Designing an antibody Fv against a bacterial toxin

A histidine on a helix marks this site on a bacterial toxin, which also offers aromatic side chains and several acidic residues. All structures and binding effects here are computed, not measured, and may be mistaken.

Target: MKSVFFETSNFTATLGHYLADNEYRQLQLEMQTNPQVGDLMPRTGGFRKMRWPDSRRHKGKRGVLRVIYYWLLSSGQFWMFAIYDKDELENLTSDQENMLKAAIEAELKQRGKA

Starting Fv: VH: EVQLVESGGGLVQPGGSLRLSCAASGFTFSSFFMNWVRQAPGKGLEWVGFIRKETNDGTTEYSTSVKGRFTISRDNSKNTLYLQMNSLRAEDTAVYYCARPGFLMNLAFWGQGTLVTVSS VL: DIQMTQSPSSLSASVGDRVTITCRASSSILLLHWYQQKPGKAPKLLIYDASFLQSGVPSRFSGSGSGTDYTLTISSLQPEDFATYYCQQFNLKGRTFGQGTKLEIK

Structure prediction before any mutation:
């Protein structure tokens, strides 16, 4: 069964500033091969964060991107929550962790109702 | 502590040119997109443009109101953002802010602004 | 081009009131932030991605919405909340601010 990628609106809005289409396809292939590649983020209800090269153009120094996602094992789906430069945010705050947990709990509840 | 300090504002005649600077400190300047935002006296905020970070190609985007007349550049060795304004018009009269994004491309950090007045 | 229209353009309210400000996009948008600005000061980020509260912002501020319609709510107005509020969308082409909503003391 092929994995499906659902993007949050903020992920979609920012993605093209960081990755070209072919680079995003490579990210998706890596995630499909190893859905648990990202480290679990404590207190988020199961979100993961992974690193990705920030090398949209190959110019000497490389940056590092972070991708926050949720792997929905039961449906084989990825919920792509955020993509950003590592230097923009080192760690989530407790409020941000709680917002992630609330978002996935609401999504799972809505799916249970359907 | 993130600090952004704009300078270079002043009085300029229509058709003239002016270059603004924004000195940055307290963060790794080269790692961030940098924005210019302006506000005409008594009016709302207007985005002018941004320049992407070095590792992301360093290209620029502009609002349609300034495209072709304004140029955003940066000098990462001096931690300085620039706005070159050419062919100035009365409607360009504004306080000009530089701003650095935070998480999810919000504008969490702002300078104090510098006033540009375009008048005969 | 996306246009952002705030409603109301201004309003008067009393301390303790519940205040709601709306922001409507001319077409569906994906990422919206809210800012507060007091006279003579730079804008201050309040809410990002429609509903996340910026660090240091009081919990009486909240945001919601998606697509074309977004709302900023102040649950119990305080004296320091009298200011102008702006919404702002972000996309691949850059940023667009709403025209602003001026909140005045009654």
């Amino acid at each position: 069964m092929k994995s499906v990628f659902f993007e949050t609106s903020n992920f979609t809005a920012t993605l093209g500033h960081y990755l070209a289409d072919n680079e995003y396809r490579q990210l998706q292939l890596e995630m499909q091969t190893n859905p648990q590649v990202g480290d679990l983020m404590p207190r988020t209800g199961g979100f993961r964060k992974m690193r990705w090269p920030d090398s949209r153009r190959h110019k000497g120094k490389r940056g590092v991107l972070r991708v926050i996602y949720y792997w929905l094992l039961s449906s084989g789906q990825f919920w792509m929550f955020a993509i950003y430069d590592k230097d923009e945010l080192e760690n989530l705050t407790s409020d941000q962790e709680n917002m992630l947990k609330a978002a996935i709990e609401a999504e799972l509840k809505q799916r249970g109702k359907a | 502590e993130v600090q952004l300090v704009e300078s270079g504002g002043g009085l300029v005649q229509p058709g003239g040119s002016l270059r603004l600077s924004c000195a940055a400190s307290g963060f790794t300047f080269s790692s961030f997109f940098m924005n210019w935002v302006r506000q005409a006296p008594g009016k709302g905020l207007e985005w002018v443009g941004f320049i992407r970070k070095e590792t992301n190609d360093g290209t620029t985007e502009y609002s349609t109101s300034v495209k072709g007349r304004f140029t955003i550049s940066r000098d990462n060795s001096k931690n300085t953002l620039y706005l070159q304004m050419n062919s100035l018009r009365a409607e360009d009269t504004a306080v000009y802010y530089c701003a650095r994004p935070g998480f999810l491309m919000n504008l969490a950090f702002w300078g104090q602004g510098t006033l540009v007045t375009v008048s005969s | 081009d996306i246009q952002m229209t705030q409603s109301p353009s201004s309003l008067s309210a009393s301390v303790g009131d519940r205040v709601t400000i709306t922001c409507r996009a001319s077409s569906s948008i994906l990422l919206l932030h809210w800012y507060q600005q007091k006279p003579g000061k730079a804008p201050k980020l309040l809410i990002y991605d429609a509903s996340f509260l910026q660090s240091g912002v009081p919990s009486r501020f909240s945001g919601s919405g998606s697509g074309t319609d977004y709302t900023l709510t102040i649950s119990s107005l305080q004296p320091e909340d009298f200011a102008t509020y702006y919404c702002q969308q972000f996309n691949l082409k850059g940023r667009t601010f709403g025209q602003g909503t001026k909140l005045e003391i009654k």

H: and L: mark the binder's heavy and light chains, and unprefixed residues belong to the target. Numbering is sequential along each chain. Each step is compared with the baseline, the best design so far, which changes only when a step beats it.

1. Is H:Arg52Asn + L:Tyr48His predicted to help or hurt the interaction? Hurt, badly. In the baseline, H:Arg52 in CDR-H2 hydrogen-bonds to His17, and the framework residue L:Tyr48 to Gln96. The variant has no reliable pose. Both replacements are shorter and may fall short of those partners.

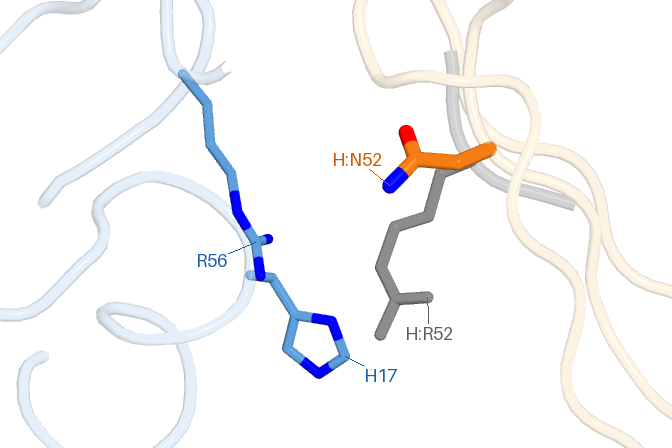
H:Arg52Asn near His17 and Arg56, overlaid on the baseline pose, with the old side chain gray, the new one orange and target residues blue. Each close-up shows one of several predicted models, with close polar atoms joined by dashes; the text follows the consensus of the predictions, so the two can differ.

2. How does H:Asn56Leu + L:Leu30Gln alter the modelled interaction? It weakens it. In CDR-H2, leucine rests against His17 and Arg56 but cannot make the asparagine's hydrogen bond to the His17 backbone. In CDR-L1, glutamine still touches Ser9, Thr12 and Ala13, but the backbone hydrogen bond to Ser9 goes. H:Ser31 also packs less against Asp87. Either lost bond could explain the decline.

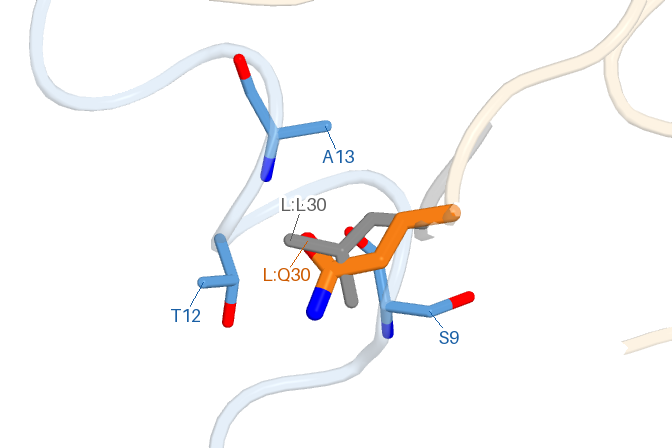
L:Leu30Gln beside Ser9, Thr12 and Ala13.

3. Is predicted binding gained or reduced with H:Arg52His? Neither; it is about the same. Histidine packs against His17 instead of hydrogen-bonding to it, and H:Phe33 picks up Tyr18. The new packing may offset the lost bond.

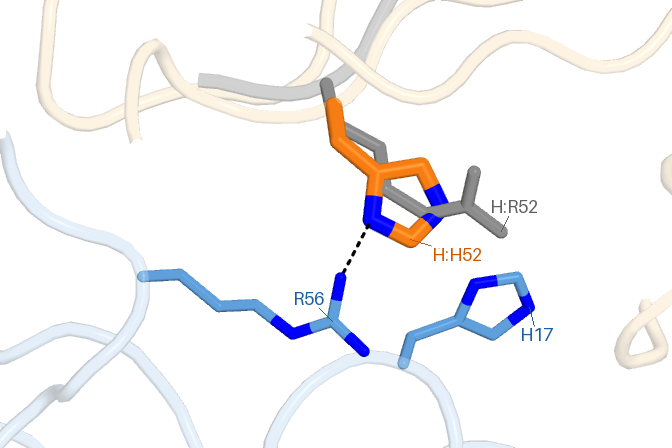
H:Arg52His with His17 and Arg56.

4. True or false: H:Ser31Lys + H:Leu104Gln is predicted to bind less tightly than the baseline? True, by a wide margin. H:Ser31 in CDR-H1 normally hydrogen-bonds to Asp87, and H:Leu104 in CDR-H3 lies against Asn10. Lysine beside an aspartate and glutamine beside an asparagine sound compatible, yet the variant cannot be placed with confidence. Fit may matter more than matching charge or polarity.

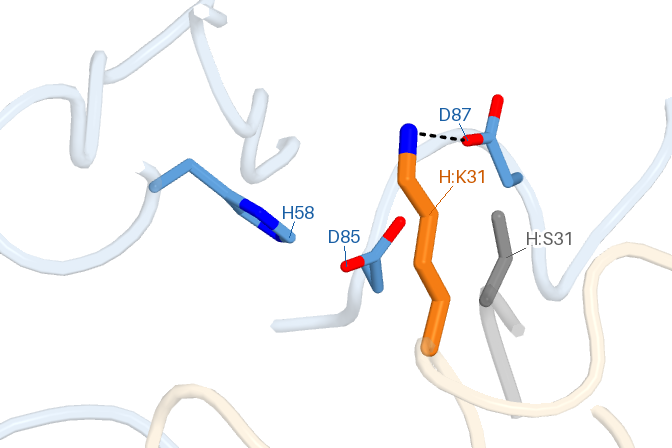
H:Ser31Lys near His58, Asp85 and Asp87.

5. Would H:Leu104Ile be expected to help or hurt? Neither, really. Isoleucine packs against Asn10 as leucine does, so this spot seems to accept either nonpolar shape.

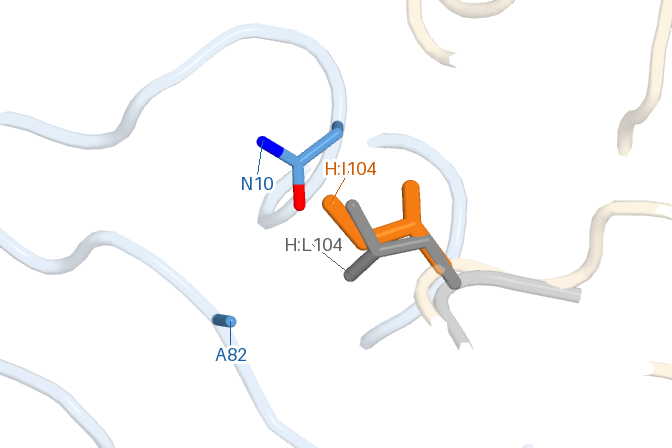
H:Leu104Ile with Asn10 and Ala82.

6. What does L:Leu30Gly + L:Phe52Arg do to the predicted interaction? It greatly diminishes it, leaving the pose uncertain. Glycine removes the side chain covering Ser9, Thr12 and Ala13. Arginine puts a charge where the CDR-L2 phenylalanine meets Phe81 and Met99. Either loss of nonpolar packing could be responsible.

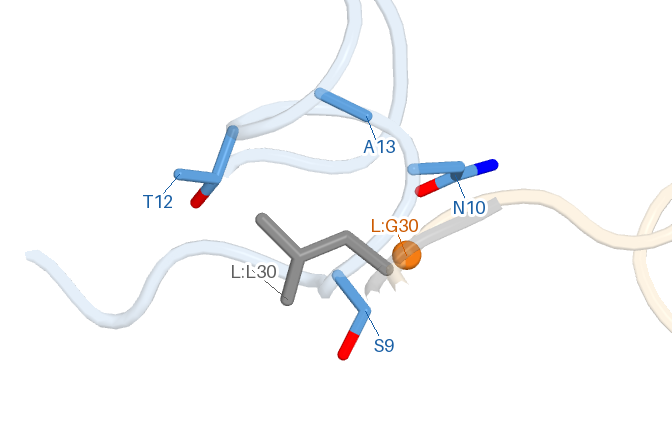
L:Leu30Gly near Ser9, Asn10, Thr12 and Ala13.

7. Does H:Thr55Asn + L:Phe90Leu gain or lose binding in the model? It loses a great deal. In the baseline, H:Thr55 in CDR-H2 hydrogen-bonds to Asp54, while L:Phe90 in CDR-L3 packs against Thr14 and His17. Both mutations preserve broad chemistry but change shape, and no dependable pose emerges.

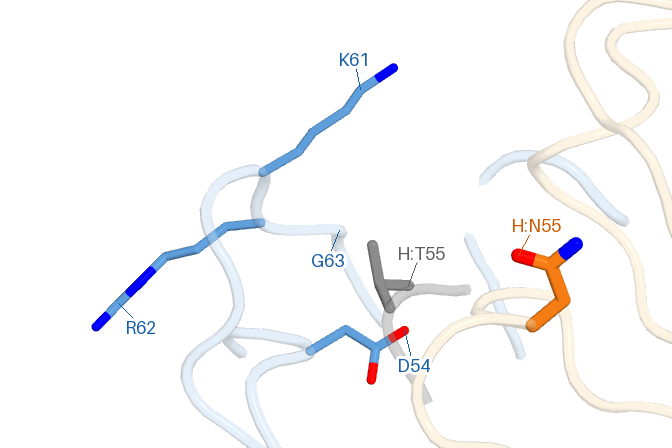
H:Thr55Asn near Asp54, Lys61, Arg62 and Gly63, overlaid on the baseline pose.

8. Is it true that H:Gly102Val + L:Phe90Met binds less tightly in the prediction? Yes, far less, with no clear docking arrangement. H:Gly102 in CDR-H3 only grazes Glu88, but valine could crowd or stiffen the loop. Methionine meanwhile replaces the flat ring against Thr14 and His17 with a flexible chain.

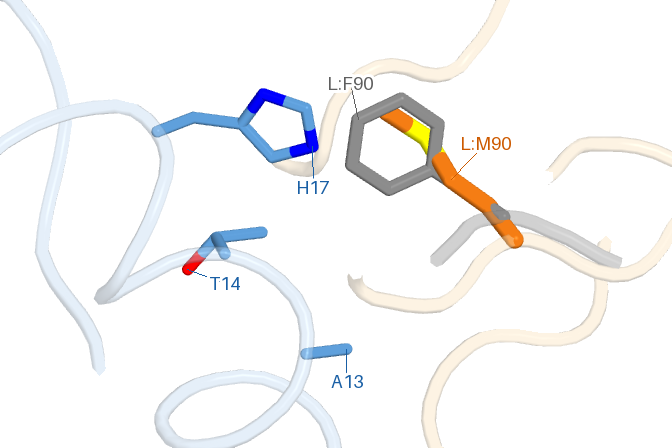
L:Phe90Met near Ala13, Thr14 and His17, overlaid on the baseline pose.

9. Should we expect H:Asp57Glu + H:Phe103Thr to help or hurt? Hurt, severely; the pose becomes unreliable. H:Asp57 in CDR-H2 just brushes Arg56, and glutamate keeps its charge. H:Phe103 in CDR-H3 nestles against Ala82, Tyr84 and Leu89, a patch threonine is probably too small to cover. That makes it the likelier cause, though the pairing prevents certainty.

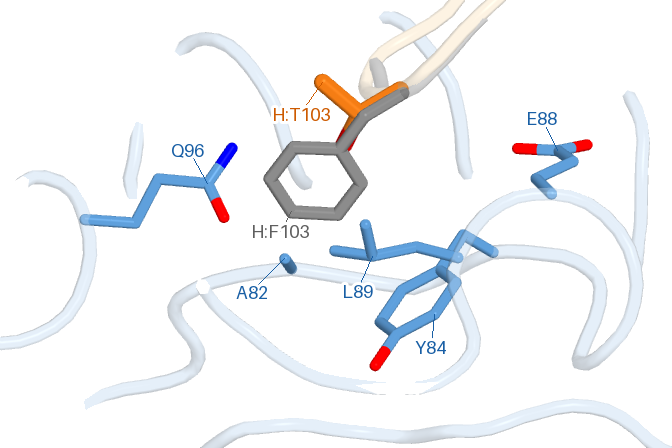
H:Phe103Thr near Ala82, Tyr84, Glu88, Leu89 and Gln96, overlaid on the baseline pose.

10. How does H:Phe33Met change the computed interaction? It enhances it, and the mutation joins the baseline. This CDR-H1 position still packs against His17, which H:Met105 now reaches too, and L:Phe52 gains Gln96. H:Lys53 loses Tyr18, and L:Asn91 loses its backbone hydrogen bond to His17. Flexible methionine may let its neighbors settle better around the histidine.

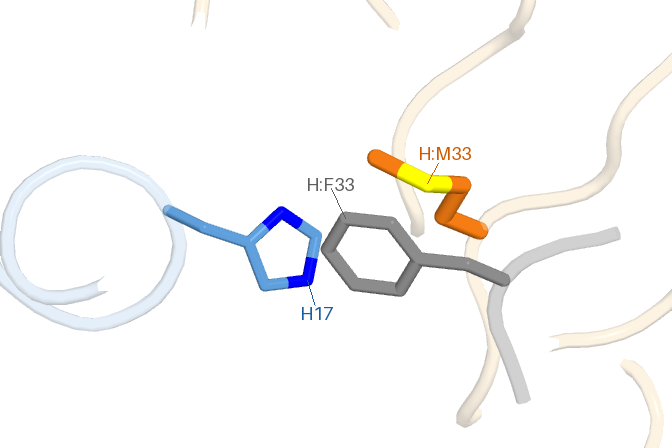
H:Phe33Met against His17.

11. Is modelled binding gained or reduced with H:Gly102Tyr + L:Phe52Met? Sharply reduced. The binder shifts, and neither new residue holds a steady contact, whereas glycine brushed Glu88 and phenylalanine lay against Gln96 and Met99. H:Phe32 also leaves Asp87. A bulky tyrosine may not fit the loop, or the light chain may need its ring.

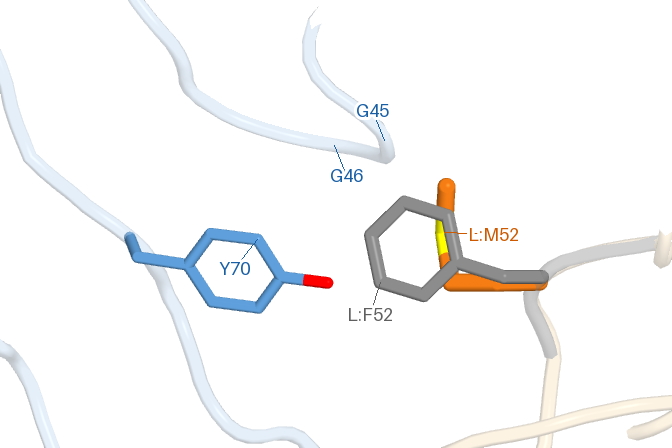
L:Phe52Met with Gly45, Gly46 and Tyr70, the old binder overlaid on the new pose.

12. True or false: H:Pro101Ile + L:Phe90Leu has weaker predicted binding than the baseline? True, much weaker. In CDR-H3, isoleucine skims His17, Tyr18 and Glu88, where proline had no steady partner, and H:Phe103 gains Ala82. However, L:Leu90 gives up Thr14, L:Leu92 leaves Gly16 and His17, and H:Met105 leaves Tyr18. The grip on this helix appears to loosen.

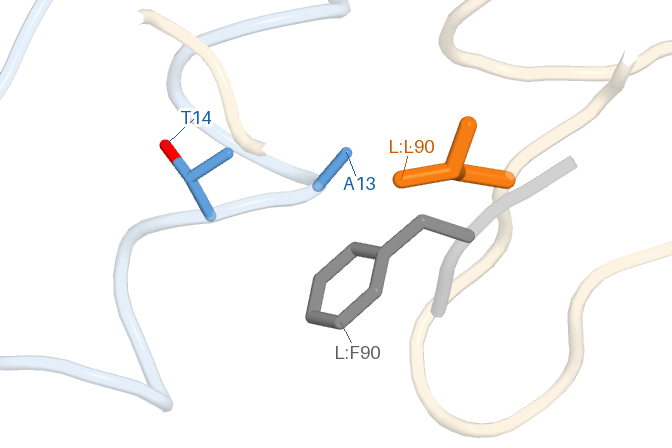
L:Phe90Leu near Ala13 and Thr14.

13. Would H:Asn56Ser + H:Phe103Leu help or hurt in the model? Hurt, considerably, and no trustworthy pose remains. Serine may be too short for the asparagine's bond to the His17 backbone. Leucine stays hydrophobic but offers Tyr84 and Leu89 less surface than the ring does.

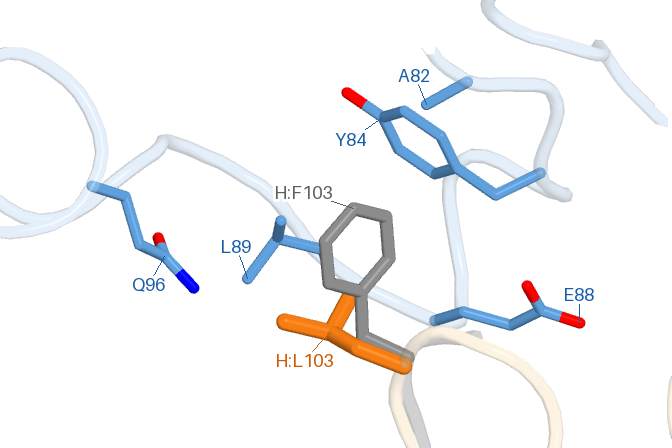
H:Phe103Leu near Ala82, Tyr84, Glu88, Leu89 and Gln96, overlaid on the baseline pose.

14. How does H:Phe103Tyr + L:Leu30Met affect the predicted interaction? It diminishes it greatly, leaving the binder's position unresolved. Tyrosine adds a hydroxyl to the ring beside Tyr84 and Leu89, and methionine removes leucine's branching against Ser9, Thr12 and Ala13. At least one of these spots seems particular about shape.

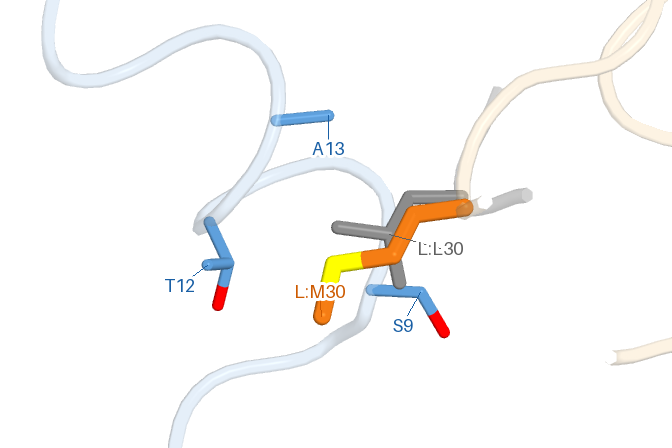
L:Leu30Met beside Ser9, Thr12 and Ala13.

15. Is expected binding gained or reduced with L:Phe90Leu alone? Greatly reduced. Without the ring against Thr14, the model finds no convincing pose. In this baseline the smaller side chain is enough to do the damage, so it may also have contributed in steps 7 and 12.

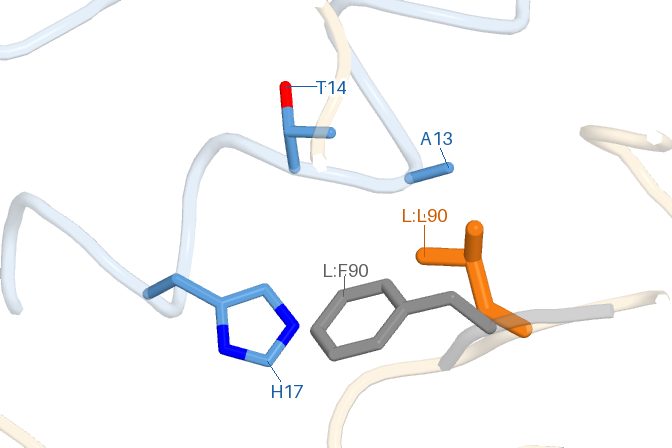
L:Phe90Leu with Ala13, Thr14 and His17.

16. Is it true that H:Lys53Tyr is predicted to bind less tightly? Yes, far less. This CDR-H2 lysine forms salt bridges with Asp54 and Asp85. Neutral, bulky tyrosine can form neither, which probably explains why the variant has no settled pose.

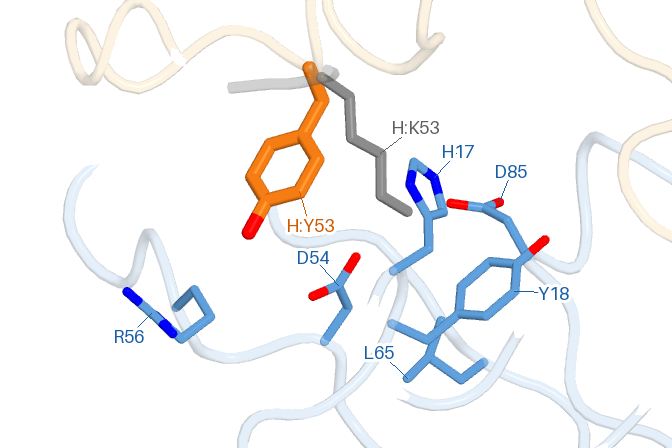
H:Lys53Tyr near His17, Tyr18, Asp54, Arg56, Leu65 and Asp85, overlaid on the baseline pose.

17. Is H:Pro101Ile + L:Asp49Asn predicted to help or hurt? Help, and both mutations enter the baseline. Isoleucine packs against Glu88, a contact proline lacks. In CDR-L2, asparagine keeps the hydrogen bond and packing with Asn10 while shedding a charge that may be costly to bury. H:Phe103 gains Ala82, L:Phe52 trades Gln96 for Phe81, and H:Thr55 packs less against Asp54. Neither mutation can be credited alone.

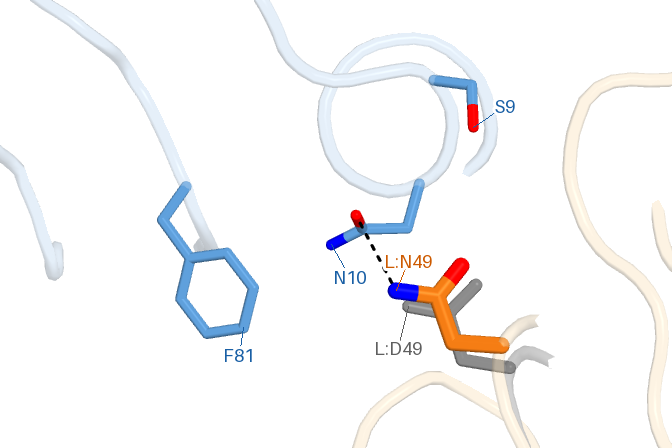
L:Asp49Asn with Ser9, Asn10 and Phe81.

18. What does H:Ser30Arg + L:Phe90Leu do to the modelled interaction? It enhances it, and both are kept. In CDR-H1, arginine packs against Lys61 despite their like charges, where serine only grazed it. L:Leu90 loses Thr14 and merely skims Ala13 and His17. Elsewhere, H:Lys53 regains Tyr18, H:Thr55 regains packing on Asp54, and L:Asn91 restores its bond to His17. The contacts do not explain why leucine is now tolerated; H:Arg30 or L:Asn49 may compensate.

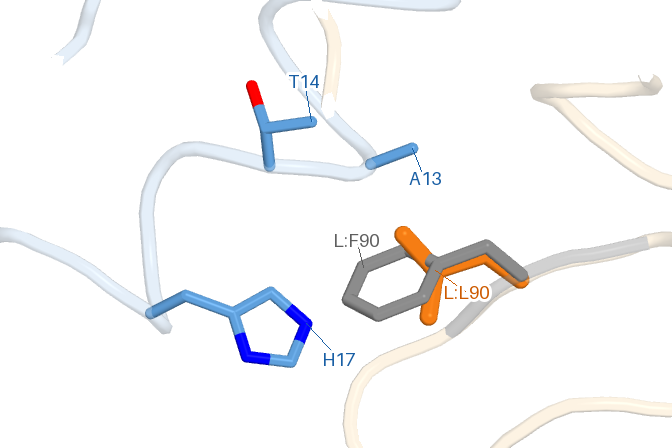
L:Phe90Leu near Ala13, Thr14 and His17.

The best design carries H:Ser30Arg + H:Phe33Met + H:Pro101Ile + L:Asp49Asn + L:Phe90Leu. It has a confidently modelled interface and is predicted to bind far better than the start.

Final Fv: VH: EVQLVESGGGLVQPGGSLRLSCAASGFTFRSFMMNWVRQAPGKGLEWVGFIRKETNDGTTEYSTSVKGRFTISRDNSKNTLYLQMNSLRAEDTAVYYCARIGFLMNLAFWGQGTLVTVSS VL: DIQMTQSPSSLSASVGDRVTITCRASSSILLLHWYQQKPGKAPKLLIYNASFLQSGVPSRFSGSGSGTDYTLTISSLQPEDFATYYCQQLNLKGRTFGQGTKLEIK

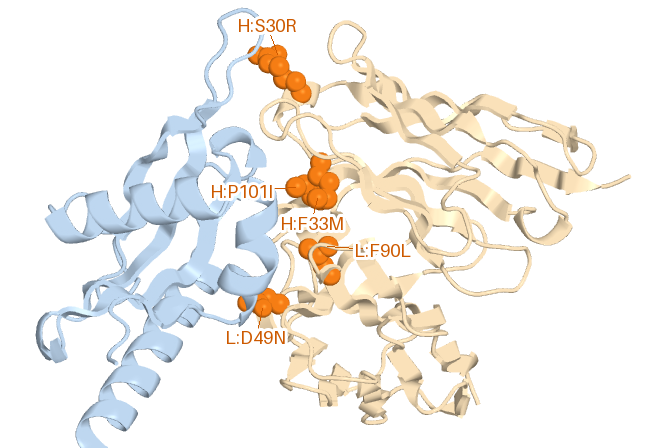
The final complex, with the target pale blue, the binder pale orange and the mutated side chains as orange spheres.

The predictions favor a binder that surrounds His17 with both packing and hydrogen bonds. Methionine is preferred to phenylalanine at H:33, joined by H:Phe50, H:Met105 and L:Leu92, while H:Asn56, L:Asn91 and H:Arg52 supply the bonds. Histidine also serves at H:52. Opposite Asp54 and Asp85 they favor lysine at H:53, the clearest single requirement, with small hydroxyl side chains nearby at H:55 and at H:31, which faces Asp87.

The favored design sets H:Phe103 against Ala82, Tyr84, Leu89 and Leu92, L:Phe52 against Phe81 and Met99, and L:Leu30 along Ser9, Thr12 and Ala13. Asn10 accepts a hydrogen bond partner at L:49 and either leucine or isoleucine at H:104.

The predictions discourage giving up the H:53 lysine for tyrosine and, on the evidence of paired mutations only, enlarging H:Gly102 or replacing H:Phe103, L:Phe52 or L:Leu30. They favor keeping phenylalanine at L:90 unless the other final mutations are present, since the same leucine fares very differently in different company.